# Reshaping a minibinder for a Sphingomonas SCP domain

The target was an SCP domain-containing protein from Sphingomonas: MMNAAFVQDTLALHNSERARMGVAPLAWDPELARAAAAYADELARKNDFRHSPMSARPNQGENLWMGTRGAYSTQEKYDGWLSEKSLYRAGVFPNVSRNGNWAAVGHYTQMVWSGSQRVGCAIRSSGSSDVLVCRYFPAGNVMGRAAV

The starting binder had 76 residues: MLIDLGEIRIEDESDEETIEEYNPPSDPSALSGLSPSILSFIRSVIEANPDQLPNLFVRVEREKGGIATLSFYLKI

Computed backbone of the complex, before any changes:
Amino acid sequence: MMNAAFVQDTLALHNSERARMGVAPLAWDPELARAAAAYADELARKNDFRHSPMSARPNQGENLWMGTRGAYSTQEKYDGWLSEKSLYRAGVFPNVSRNGNWAAVGHYTQMVWSGSQRVGCAIRSSGSSDVLVCRYFPAGNVMGRAAV
Amino acid sequence: MLIDLGEIRIEDESDEETIEEYNPPSDPSALSGLSPSILSFIRSVIEANPDQLPNLFVRVEREKGGIATLSFYLKI
């Protein structure tokens, strides 16, 4: 039953950064978390790392993290996404990265996407891998719109 | 091993529901049905990942209402 502390930590990490960026906090969504857990289990079992199809998550954004099992704390996993802020530049998608590559900041921009209202995340492990999945509703990273 | 490179939603001219995947996403004849906006995003990812073209995949999912979702990843 690590879920209560994990939920609090996940919300704090997202909402502290969203507050710094002037956007409204995310609310936890248990249905998004359940779906995230199911997909994290699938990725960990298959040792596969690709986004789920849109038919499985209509109007939901998705952030993925995979790494060596037991090697990274929950905070270190999220820091992998938050560190993208160093390349982030305010603007209209896809013009949101200092290096010209929107994909280099895409996890960060989904975390702070002003249009997103709810989040649900899960960490699952199988074999040699830990997998973190977060689902967001409504989806972020939309061309022609600003994240913040 | 597959490495997620990101996902973006864009307006697309097609109103069909389709899922297509390309590797490498550089053959002009295979890409001929894709809009200029989609092609521009594919090009930007190729340029950001030099020397990775054979390992680069893009999945293009079209939804009703003219919305496409592009997902990019590397297989290494």

The site took in the target's D48 to R57 stretch, a hydrophobic patch around F93, P94 and W102, and a loop running from G140 to R145. The binder met it with its strands and first helix.

Every structure and binding outcome here was computed, and nothing was measured. Each design was compared with the template, the best design so far, and its substitutions were kept only if it improved on that template.

## The first strand

G6A added a methyl group to a binder glycine that grazed target H51 and W102. What it did, in the prediction, was reduce binding. No reliable binding pose emerged, perhaps because there was little room for a side chain.

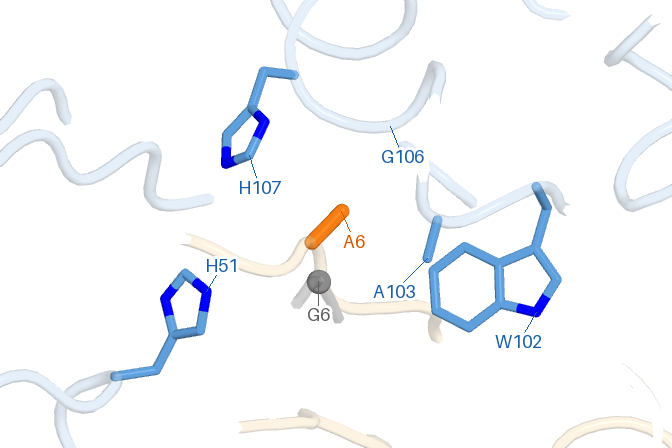
G6A near target H51 and W102, with the old residue gray, the new one orange and the target blue. Each close-up shows one of several predicted models, with close polar atoms joined by dashes; the discussion ignores those that don't recur across predictions.

E7A trimmed a glutamate that lay against target H51 and formed a salt bridge with target R57. As a result, predicted affinity fell sharply. The binder could not be placed with confidence, suggesting that the glutamate had been an anchor.

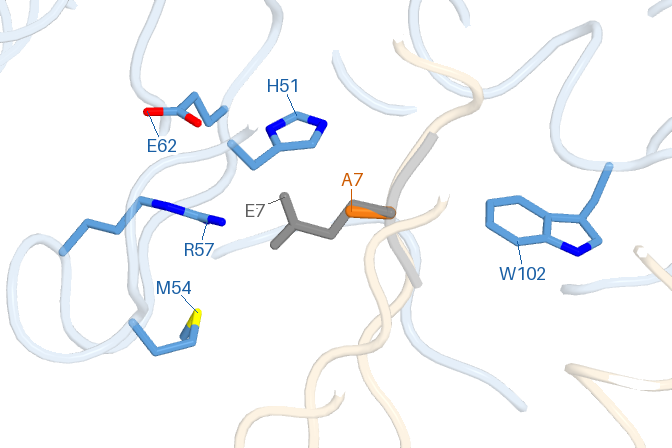
E7A beside target H51 and R57.

E7Q kept that glutamate's shape but removed its charge. In its presence, modelled binding appeared diminished. The pose was again uncertain. Since glutamine cost less than alanine, both packing and charge probably mattered.

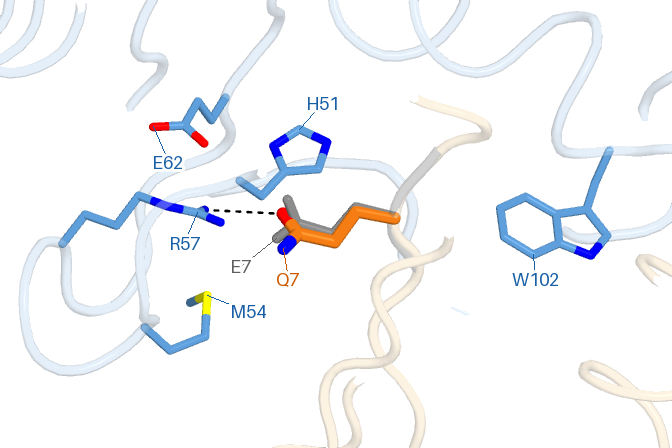
E7Q beside target H51 and R57.

L5Y enlarged a leucine that only brushed target A103. For the complex, this was predicted to be an affinity-neutral change. The tyrosine stayed just as peripheral, and new contacts from the binder's N-terminus to target W65, M66 and Y72 brought no evident benefit.

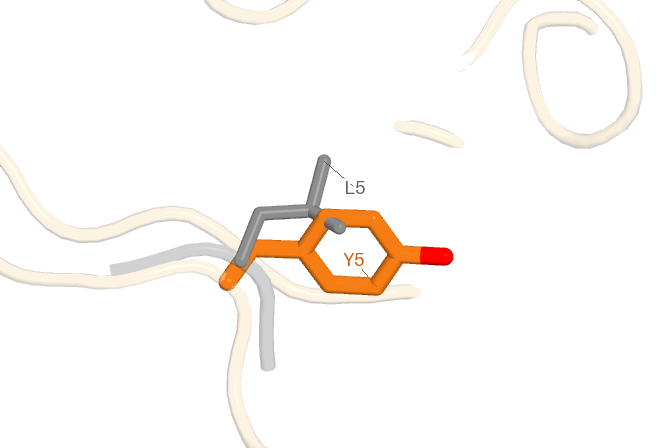
L5Y, with no target residue near enough to show.

## The helix and the hydrophobic patch

F41I replaced an aromatic ring resting on target P94, W102 and M143. What it did was boost predicted binding, and this design became the template. Isoleucine kept the same partners and may have fitted between them more comfortably. The contacts alone did not explain the gain, since some were lost elsewhere.

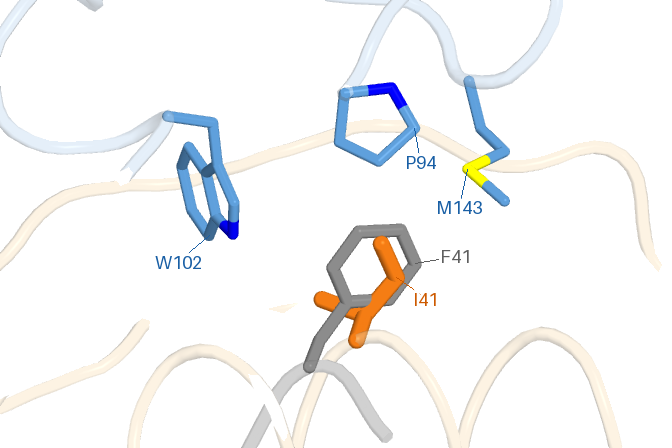
F41I among target P94, W102 and M143.

T18S, S37R and I67Q changed binder residues that had no consistent target contact. As a result, computed affinity rose substantially, and all three entered the template. Binder R37 now lay against target M143, Q67 grazed target M54, and E11 gained contact with target V142. Arginine's long side chain may have extended the packing, though its contribution was not isolated.

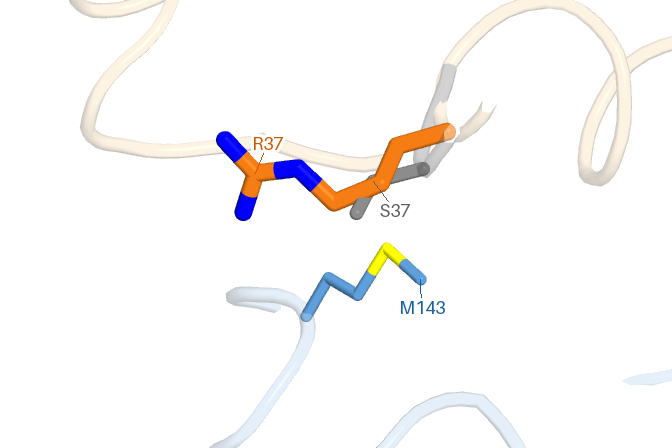
S37R beside target M143.

## Around the target's V142 loop and W102

One design combined R9Q, S44Q and E63V. Binder R9 paired backbones with target N141 and M143, hydrogen-bonded to the Q60 backbone and leaned on M54, A139 and V142, but sat near the target's similarly charged R57. Binder S44 hydrogen-bonded to target W102, and E63 touched target M54. With these substitutions present, predicted binding appeared greatly diminished. Q9 kept the backbone pairing and V63 kept its partner, but Q44 lost the hydrogen bond, one possible contributor.

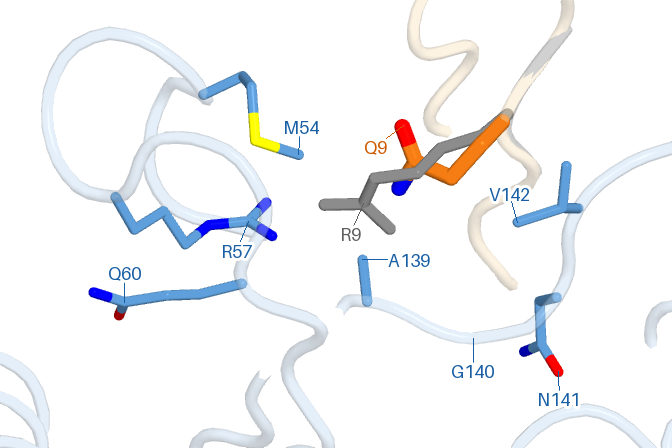
R9Q near target R57, N141 and V142.

R9Q was then combined with I3V and E11L. Binder I3 skimmed target F49, while E11 touched target V142 and formed a salt bridge with target R145. For the complex, the set was predicted to enhance affinity, and it joined the template. V3 stayed peripheral, Q9 kept the backbone pairing, and both Q9 and L11 rested on target V142. Binder E61 gained a hydrogen bond to the target's S55 backbone. Less repulsion from target R57 may have helped, and R9Q now seemed unlikely to explain the previous loss by itself.

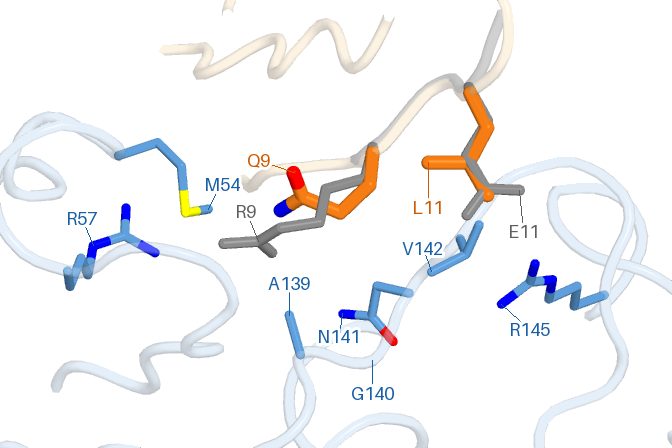
R9Q and E11L near target R57, V142 and R145.

P24I and I76P, both away from the interface, accompanied S44Q at the serine bonded to target W102. What they did, basically, was leave predicted binding about as it was, so the template stayed. Q44 lay against the tryptophan without the hydrogen bond, and the binder's N-terminal contacts rearranged.

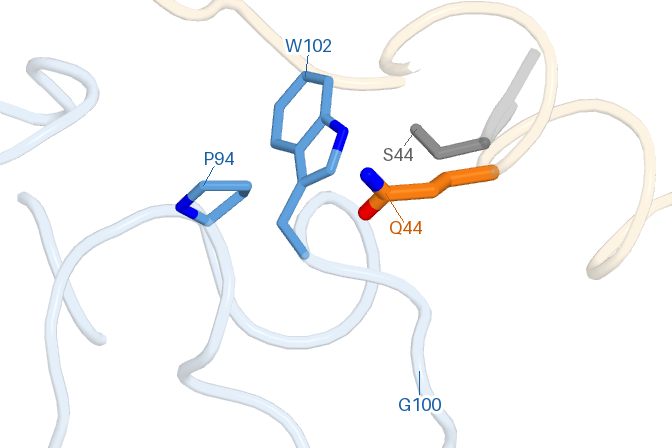
S44Q near target P94, G100 and W102.

Q9S and L11Y altered the binder residues on target V142, while A48L enlarged an alanine touching target N101. As a result, expected affinity dropped steeply. S9 and L48 kept their partners, but Y11 only skimmed the loop. Binder I41 lost target P94 and S44 lost its hydrogen bond, so added bulk may have displaced the helix.

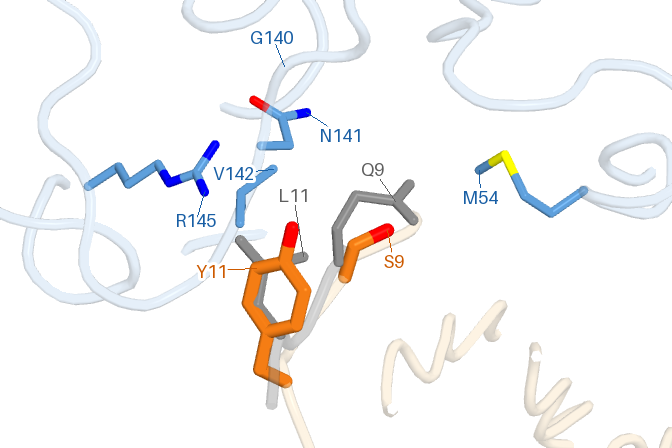
Q9S and L11Y near target N141, V142 and R145.

S44Q was next made alone, replacing the hydroxyl that bonded to target W102. In its presence, modelled binding appeared weaker. Glutamine touched the ring but made no hydrogen bond, suggesting that the shorter serine had the better reach. The contacts did not explain why this cost vanished alongside P24I and I76P.

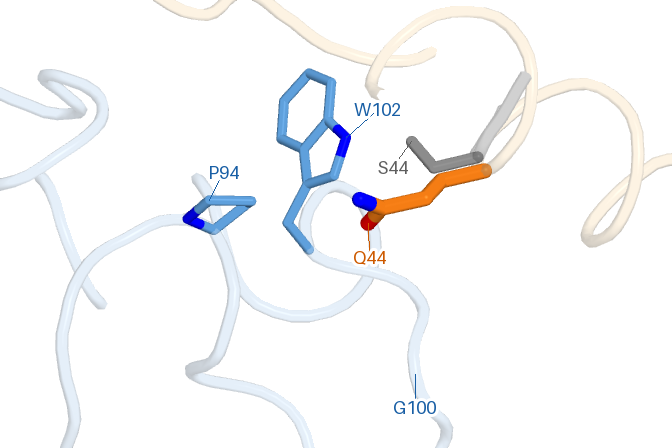
S44Q beside target P94 and W102.

## The sheet and its loops

L5F, I10V and E21D changed binder residues that respectively brushed target A103, rested on target M143 and formed a salt bridge with target R50. For the complex, this was predicted to be a strongly affinity-reducing change. F5 and V10 kept their contacts, but D21 lost the bridge, probably because aspartate is shorter. Binder D4 also lost its backbone pairing with target F49, so the cause remained unclear.

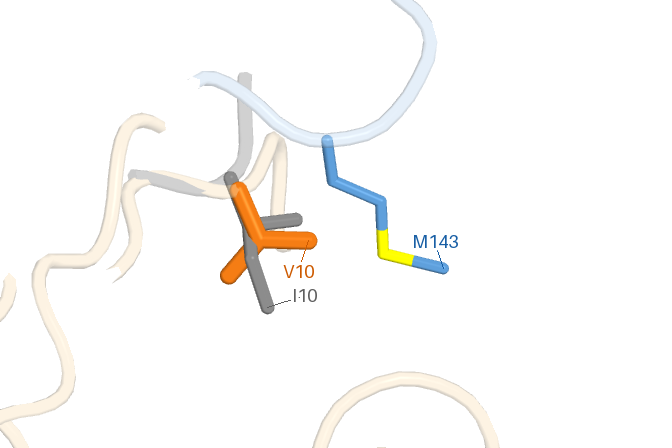
I10V beside target M143.

L2P, R37S and E61R came together. Binder L2 touched target D48 and R50 and paired backbones with F49, while binder R37 lay on target M143. Binder E61 nestled against target P53 and M54, hydrogen-bonding to M54 and S55. What the substitutions did was cut predicted binding severely. No dependable pose remained. Proline may have distorted the strand, and arginine is poorly suited to replacing glutamate as a hydrogen-bond acceptor.

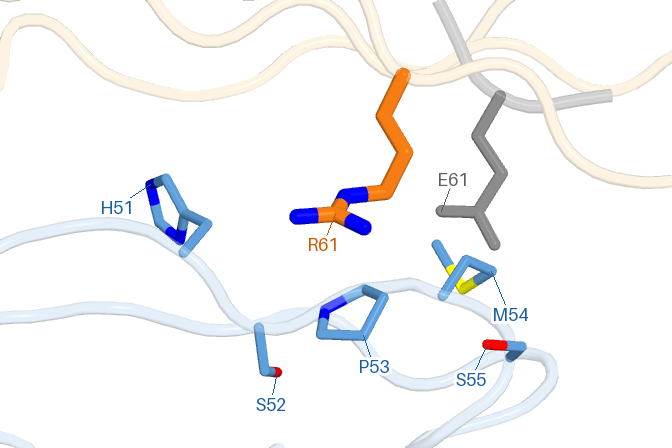
E61R near target P53, M54 and S55.

P54E put a charge on a binder loop residue with no lasting target contact. The result was that computed affinity roughly held, and the template stayed. The glutamate found no partner either, which probably explained the tolerance.

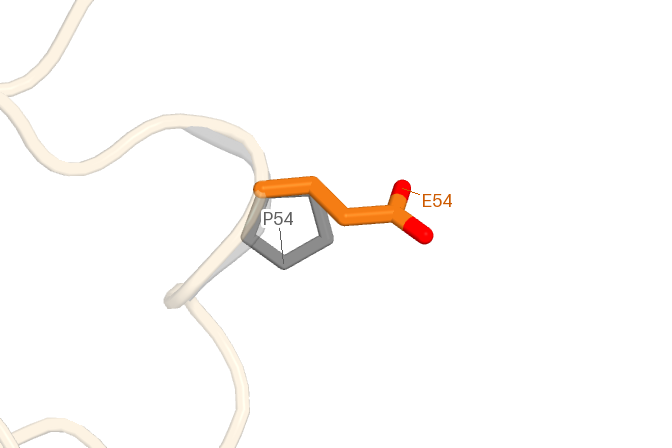
P54E, with no target residue close enough to draw.

G6S, R59M and E61R altered the glycine beside target H51, an arginine bonded to the target's H51 and S52 backbone, and the glutamate holding target M54 and S55. In their presence, predicted binding appeared much weaker. The binder's placement was uncertain. Crowding at position 6 and lost hydrogen bonds were both plausible causes.

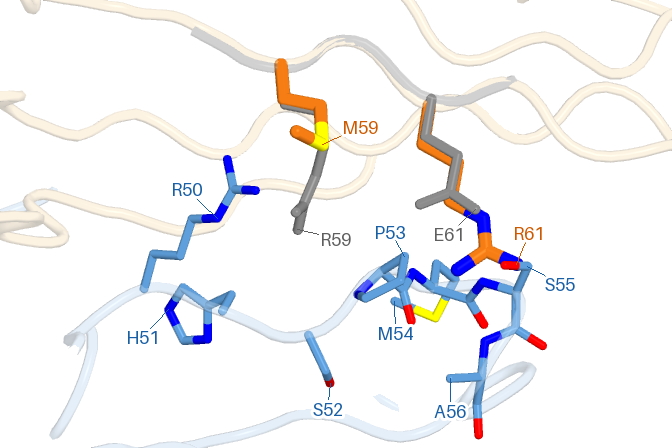
E61R and R59M near target H51, S52 and M54, with the variant laid onto the template's pose.

E7D shortened the partner of target R57, while E61I and E63K replaced glutamates lying against target M54. For the modelled complex, this change greatly reduced affinity. No trustworthy pose emerged. Shortening one acid and removing two others probably suited this arginine-bearing part of the target poorly.

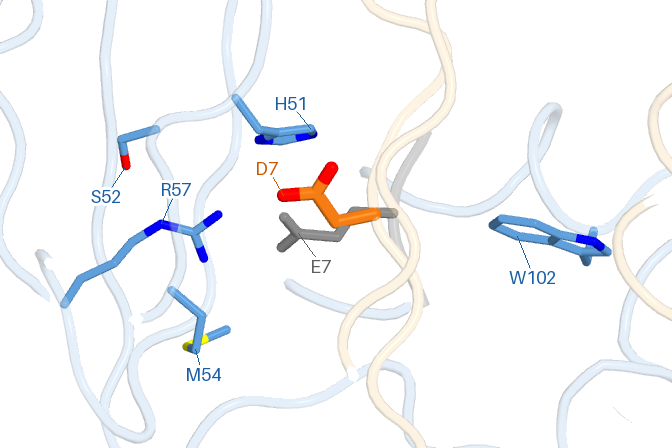
E7D near target H51 and R57, with the variant laid onto the template's pose.

S14N changed a binder loop serine that did not steadily touch the target. What it did was reduce predicted binding. The asparagine made no regular contact either, but binder L11 came away from target V142, hinting at a shift in the binder's loop.

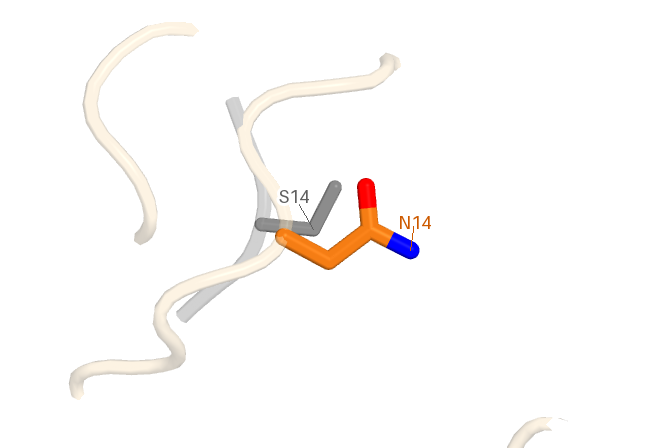
S14N, with no target residue within drawing range.

## What the target wanted

The best design carried I3V, R9Q, E11L, T18S, S37R, F41I and I67Q, and was predicted to bind far better than the start, with a confidently modelled interface.

Its sequence was: MLVDLGEIQILDESDEESIEEYNPPSDPSALSGLSPRILSIIRSVIEANPDQLPNLFVRVEREKGGQATLSFYLKI

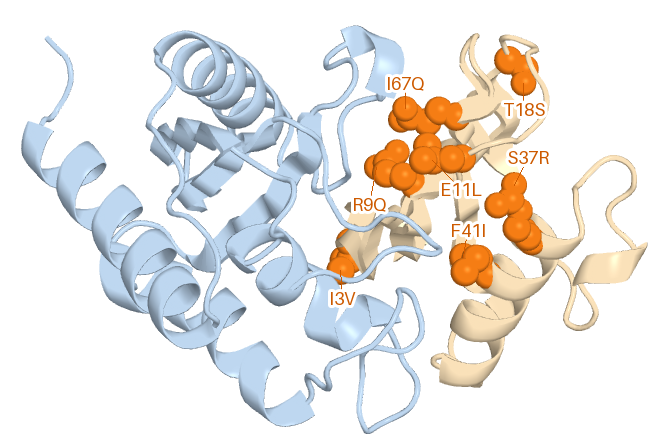
The final complex, with the target pale blue, the binder pale orange and the substituted side chains as orange spheres.

The predictions favored a first strand that paired backbones with target F49, N141 and M143, with glycine at binder position 6 and glutamate at 7 reaching target R57. Glutamine at 9 and leucine at 11 appeared to suit target V142, though they were only favored as part of a combination.

On the hydrophobic patch, the models preferred isoleucine to phenylalanine at binder position 41 and, tested alone, serine to glutamine at 44. Binder I8, V45 and F72 supplied further nonpolar packing on target W102, while I10 and R37 covered target M143. Along the target's R50 to R57 stretch, the best design kept binder E21, R59, E61 and E63.

The predictions argued against enlarging binder G6, neutralizing E7 or assuming that a loop residue without contacts was free to change. Every design that replaced E61 also lost a reliable pose, although none changed it alone.